Variants of a minibinder against a thioredoxin-like fold protein

The target is a thioredoxin-like fold domain-containing protein from Alphaproteobacteria.

Target sequence: MLKRISMAALLVAGLTGSALADPRLIMVEQPGCAYCAAWNDEIAPAYPNTAEGKFAPLMRADLRAGPPEGIEYARRVNFTPTFILVENNTEIARIEGYPGEDFFWPIFAKLLTDKSAFEPASN

Starting binder sequence: SIAAANAMTDKELLRTIVRIAFALGLPINPYLYEGKDPSDLTDEQREDARAAAEKALEFIEGSKGNPLWRAQYKKFKAVYDKLQ

The two are predicted to dock like this:
């Protein structure tokens, strides 16, 4: 019986480097935030099934806990919710506050188009 | 009803305008405008709200093809005119 654990298993480790780790959307939230609750009710259920949500998967952060490990915000977060678009673990854009469902989606789509490689849904 | 769904007050319209502008990156504090009518604003707040309304109107005008947003444009424009 061959018992050699080959470096092929370690070379396959290069395939675990995810190209899907970038970009991400970080929702900075806190307990008792009414506009956070509204976003969680109105947007969050559909978010992972949208083109935007698949392109920039949601990650949650607590305001008091600060940035997730390895993530750098461009400036202090003073409002919840705040949505931080990160690429290479660094903030490239943000949306502060929540203007309601009707305006969140077009504002977010514009931010993605202006600041990232996102392409609106093709024909 | 359709009439009830379209019956936003000036306070609600102003709040929405400011929050759109804030989301778009204008340095405006949305908490200063909660519960405020255009007539309640200080001169400084009125100037900032006017800039916010211009940004929100520009955004809506640049967004293609939504007839409900054209109705919102008219309402936001009416509030903008009260900020002069």

All structures and outcomes here are computed predictions, not laboratory measurements.

(1) The starting binder is the initial reference. The first candidate carries Phe22→Trp in helix 2, where the phenyl ring lies against the target's Phe79, Glu96 and Gly97. It ranks far lower. No reliable binding arrangement emerges, possibly because the larger indole does not fit this space.

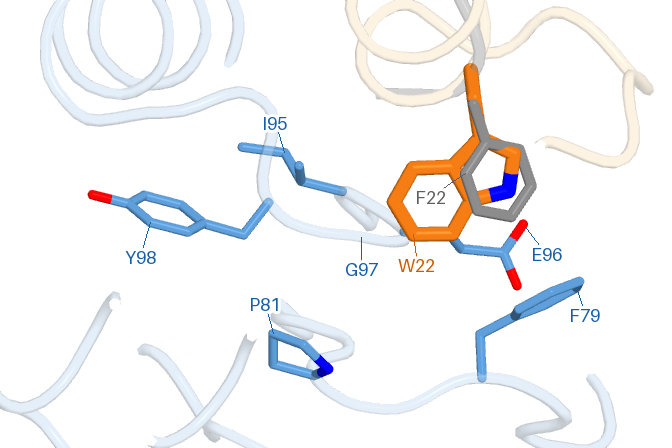
Phe22→Trp overlaid on the reference pose, with the old side chain gray, the new one orange and target residues, including Phe79, Glu96 and Gly97, blue. Dashes in these pictures mark polar contacts in a single prediction; the text goes by what most predictions agree on, which may be fewer bonds.

(2) Phe22→Asn is paired with Pro30→Ile, at a binder loop residue that also touches the target's Phe79. Predicted affinity falls sharply. The binder's placement is uncertain. Losing the aromatic surface at position 22 is a plausible cause, but removing the proline could also reshape the loop.

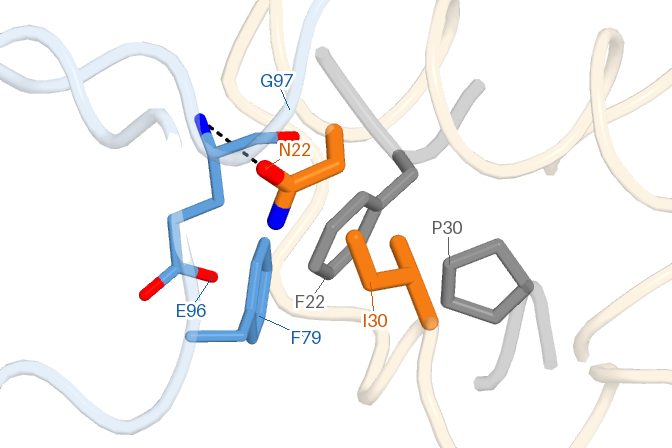
Phe22→Asn and Pro30→Ile with target residues Phe79, Glu96 and Gly97.

(3) Ala5→Ile alters a helix 1 residue that has no consistent contact with the target. The candidate ranks far higher and becomes the reference. Ile5 makes no lasting contact either, so the contacts do not explain the gain. Improved packing within the binder is one possibility.

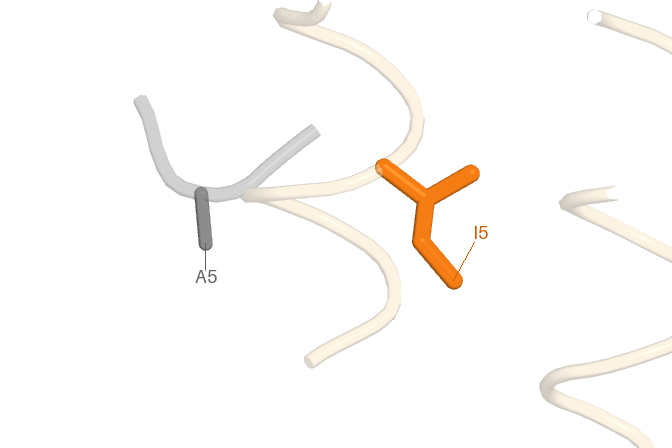
Ala5→Ile, with the earlier binder overlaid on the new pose and no target residue near enough to draw.

(4) Phe59→Trp and Ile60→Leu change neighbors in helix 3. Phe59 rests against the target's Pro106, Ile107 and Lys110, and Ile60 against its Phe103. The pair is predicted to weaken binding greatly. No well-defined complex results, suggesting that this helical target surface tolerates the added bulk, the altered branching or their combination poorly.

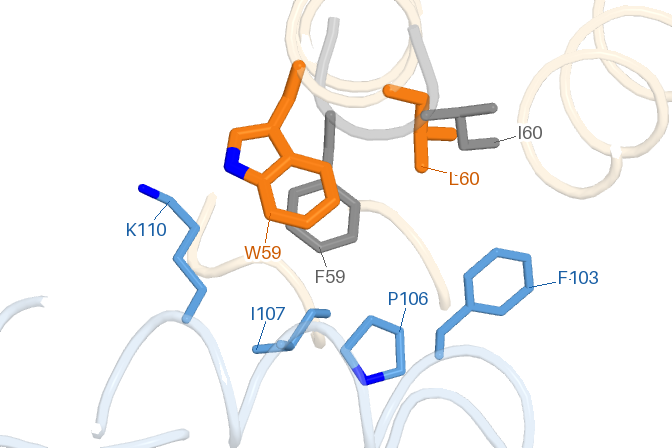
Phe59→Trp and Ile60→Leu on the reference pose, with target residues Phe103, Pro106, Ile107 and Lys110.

(5) Glu34→Val replaces a binder loop residue hydrogen-bonded to the target's Tyr35, while Phe59→Leu replaces the ring on the target helix. This candidate ranks far worse. Val34 loses steady contact, and Leu59 keeps the target's Pro106 and Ile107 but not Lys110. The binder's Phe22 and Tyr31 also part from target Gly97 and Phe79, respectively. Either the missing hydrogen bond or leucine's shorter reach could be responsible.

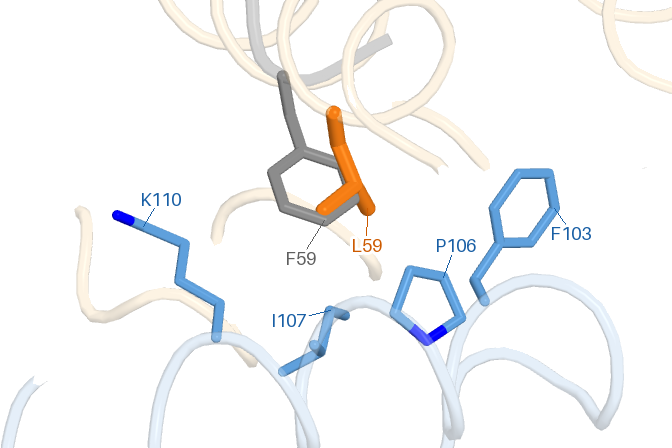
Phe59→Leu with target residues Phe103, Pro106, Ile107 and Lys110.

(6) Thr16→Met lengthens a helix 2 side chain that touches the target's Phe103. Predicted affinity falls. Met16 meets the same ring, so the contacts offer no clear explanation. A long, flexible side chain may cost more to hold in place while reaching no new partner.

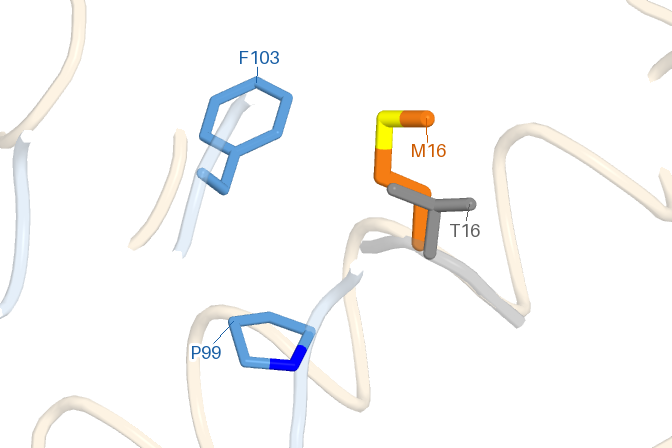
Thr16→Met with target residues Pro99 and Phe103.

(7) Ala23→Phe in helix 2 accompanies Trp69→Ile in helix 4. Ala23 sits against the target's Pro99, and Trp69 against its Phe103 and Pro106. The candidate ranks much lower and has no dependable placement. A phenyl ring may crowd a site suited to a methyl group, and isoleucine may cover too little of the target helix, but these effects cannot be separated.

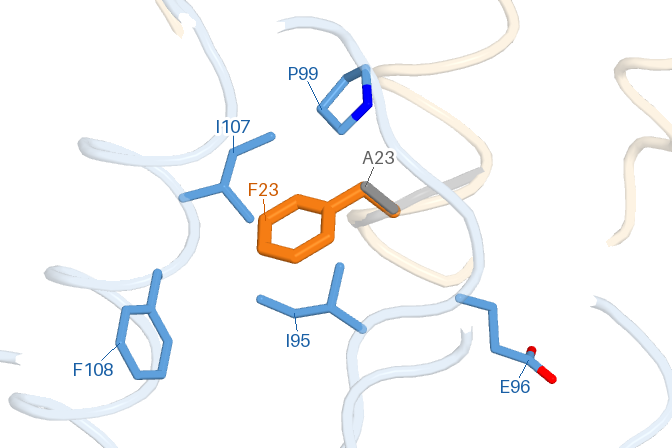
Ala23→Phe on the reference pose, with target residues including Ile95, Pro99 and Ile107.

(8) Arg19→Gln changes a helix 2 residue that hydrogen-bonds to the target's Tyr35 and lies along that ring and Pro99. The substitution is predicted to weaken binding. Gln19 leaves Tyr35 and touches the target's Gly97, Tyr98 and Pro99. The binder's Arg15 takes over the contact and hydrogen bond with Tyr35, and its Ser1 gains a backbone hydrogen bond to target Asp102. These apparently fail to make up for the long, charged side chain at position 19.

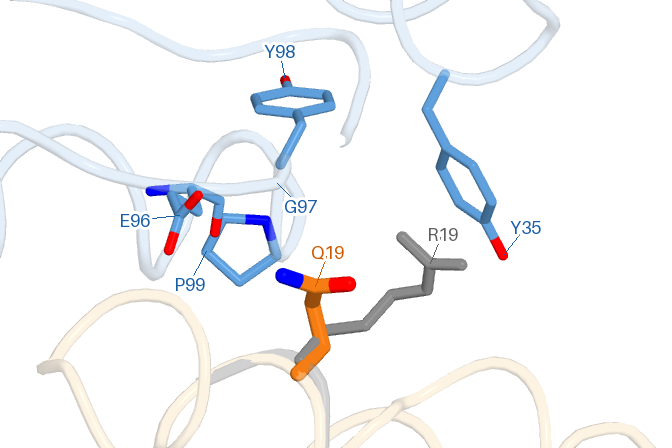
Arg19→Gln with target residues including Tyr35, Gly97, Tyr98 and Pro99.

(9) Phe76→Ile replaces a helix 4 ring that meets the target's Phe103. Predicted affinity falls steeply. Ile76 has no persistent target contact, which suggests that hydrophobicity alone is insufficient and that the reach or flat face of the ring matters.

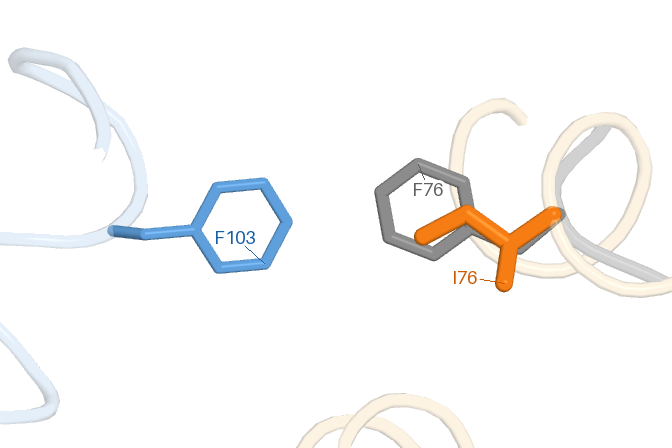
Phe76→Ile with target residue Phe103.

(10) Leu24→Phe enlarges a helix 2 residue touching the target's Ile107, and Ile60→Lys puts a charge at a position touching its Phe103. Together they rank far worse. The bound arrangement is unresolved. Crowding at position 24 and the cost of burying lysine's charge are both plausible causes.

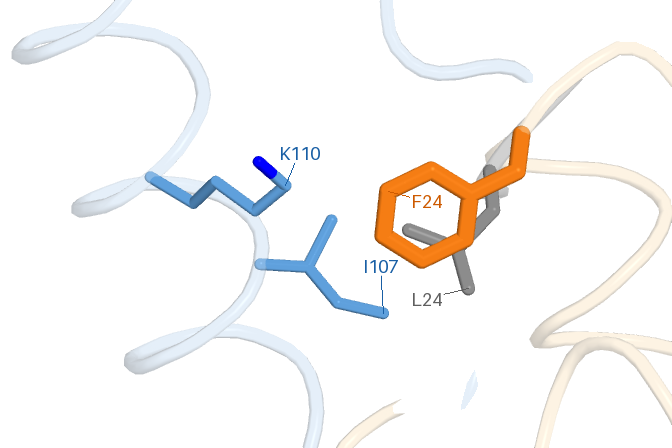
Leu24→Phe on the reference pose, with target residues Ile107 and Lys110.

(11) Ile20→Val removes one carbon from a helix 2 side chain in contact with the target's Phe103. Predicted affinity rises, and this candidate, which retains Ile5, becomes the reference. Val20 still touches Phe103, and the binder's Phe59 now reaches it too. The smaller side chain may let the target ring settle more closely among the binder's helices.

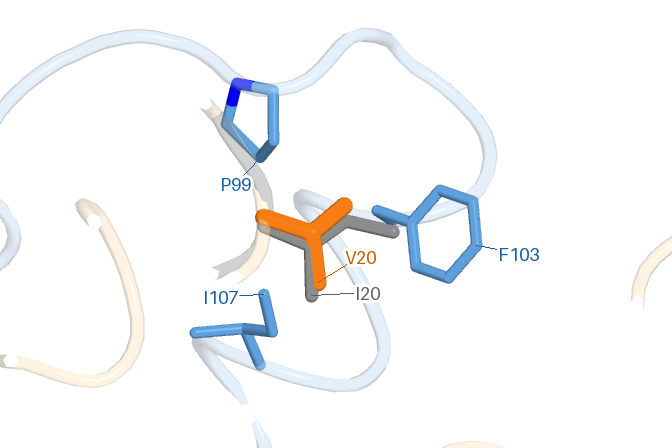
Ile20→Val with target residues Pro99, Phe103 and Ile107.

(12) Phe59→Ile replaces the ring that now spans the target's Phe103, Pro106, Ile107 and Lys110. The candidate ranks far lower. Ile59 loses Lys110, as leucine does, and the binder's Phe22, Glu34 and Trp69 lose their respective links to target Gly97, Tyr35 and Phe103. New interactions include binder Ala56 against Phe103 and a hydrogen bond from binder Gln72 to target Asp102. The spread of these changes suggests that Phe59 helps seat the whole interface.

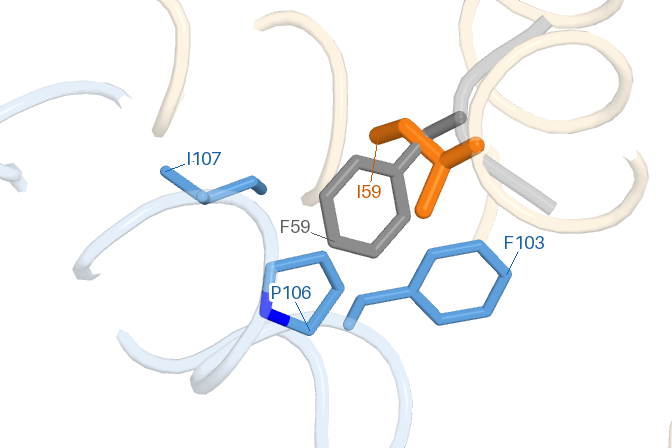
Phe59→Ile, with the earlier binder overlaid on the new pose beside target residues Phe103, Pro106 and Ile107.

(13) Ile60→Met in helix 3 and Gln72→Val in helix 4 alter residues that both border the target's Phe103. A large fall in predicted affinity follows. The binder cannot be positioned with confidence. Methionine may fit less well than isoleucine, or valine, which is less favorable in helices, may disturb helix 4.

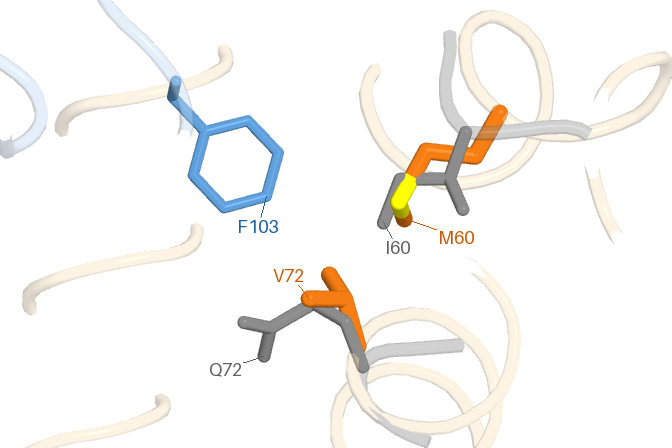
Ile60→Met and Gln72→Val on the reference pose, with target residue Phe103.

(14) Ala23→Ile adds bulk opposite the target's Pro99, and Phe76→Ser removes a ring that contacts its Phe103. The combination ranks much worse and yields no trustworthy complex. Loss of Phe76 could suffice, given candidate 9, although crowding at position 23 may contribute.

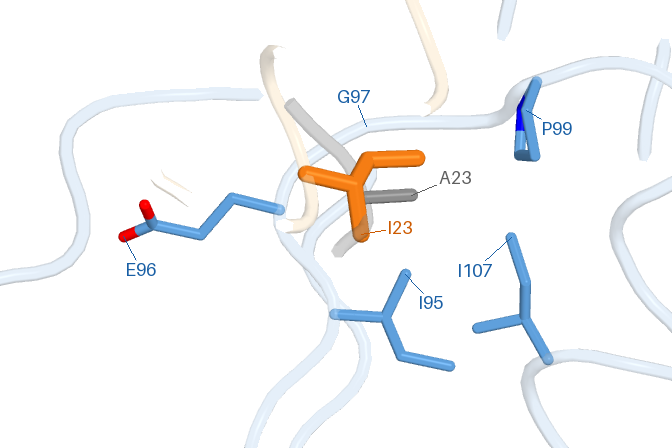
Ala23→Ile with target residues including Ile95, Pro99 and Ile107.

(15) Trp69→Phe and Gln72→Tyr both lie in helix 4, where Trp69 touches the target's Phe103 and Pro106, and Gln72 its Phe103. The pair is predicted to strengthen binding and is carried into the new reference. Phe69 keeps both partners, while Tyr72 retains Phe103 and also contacts and hydrogen-bonds to target Asp102. Tyrosine plausibly suits this site by offering a ring to the phenylalanine and a hydroxyl to the aspartate, though neither substitution is tested alone.

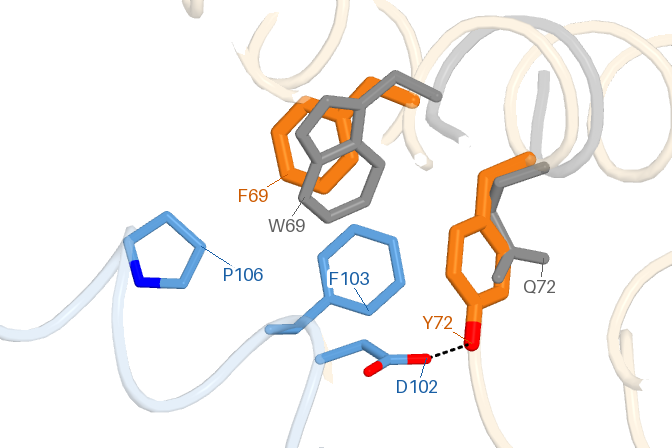
Trp69→Phe and Gln72→Tyr with target residues Asp102, Phe103 and Pro106.

(16) Phe69→Tyr adds a hydroxyl to the ring lying against the target's Phe103 and Pro106. The ranking is essentially unchanged, and the reference keeps Phe69. Tyr69 stays on Phe103 and hydrogen-bonds to the backbone of target Asp102, but it gives up Pro106, and the binder's Phe59 loses Phe103. The gain and losses may roughly cancel.

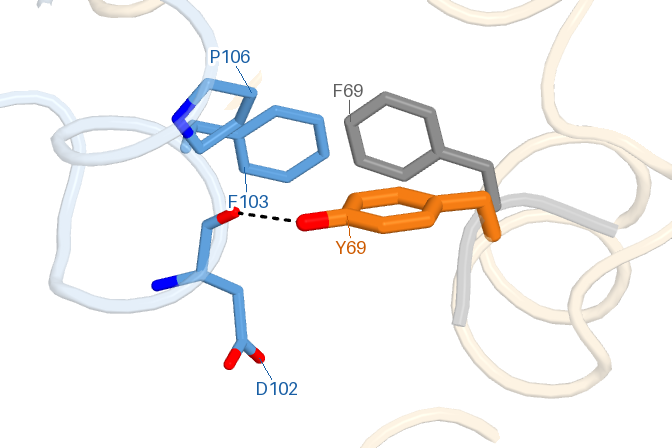
Phe69→Tyr with target residues Asp102, Phe103 and Pro106.

The best design overall is candidate 15, which combines Ala5→Ile, Ile20→Val, Trp69→Phe and Gln72→Tyr. It ranks far higher than the starting binder, and its interface is predicted with confidence.

Final binder sequence: SIAAINAMTDKELLRTIVRVAFALGLPINPYLYEGKDPSDLTDEQREDARAAAEKALEFIEGSKGNPLFRAYYKKFKAVYDKLQ

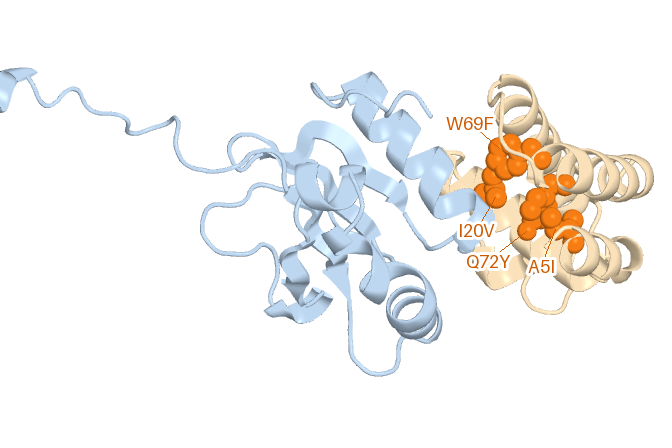
The final complex, with the target pale blue, the binder pale orange and side chains that differ from the start shown as orange spheres.

The predictions favor a closely fitted, mostly hydrophobic pocket around the target's Phe103, formed by the binder's Thr16, Val20, Phe59, Ile60, Phe69, Tyr72 and Phe76. Compact side chains do better at 16 and 20, while phenylalanine does far better than isoleucine at 59 and 76. Phenylalanine and tyrosine serve about equally at 69, alongside a tyrosine at 72 that reaches target Asp102. Away from the interface, isoleucine is strongly favored over alanine at position 5, for reasons that remain unclear.

Across the rest of the site, the favored binder keeps Arg19 and Glu34 as hydrogen-bond partners for target Tyr35, Phe22 against target Phe79, Glu96 and Gly97, a small Ala23 against target Pro99, and Leu24 against target Ile107.

The predictions disfavor methionine at 16, glutamine at 19, tryptophan at 22 and loss of the ring at 59 or 76. Candidates with larger residues at 23, 24 or 59, asparagine at 22, or replacements for Pro30, Glu34 or Ile60 also rank far lower. Each of those carries a second substitution, so the case against any one of them is less certain.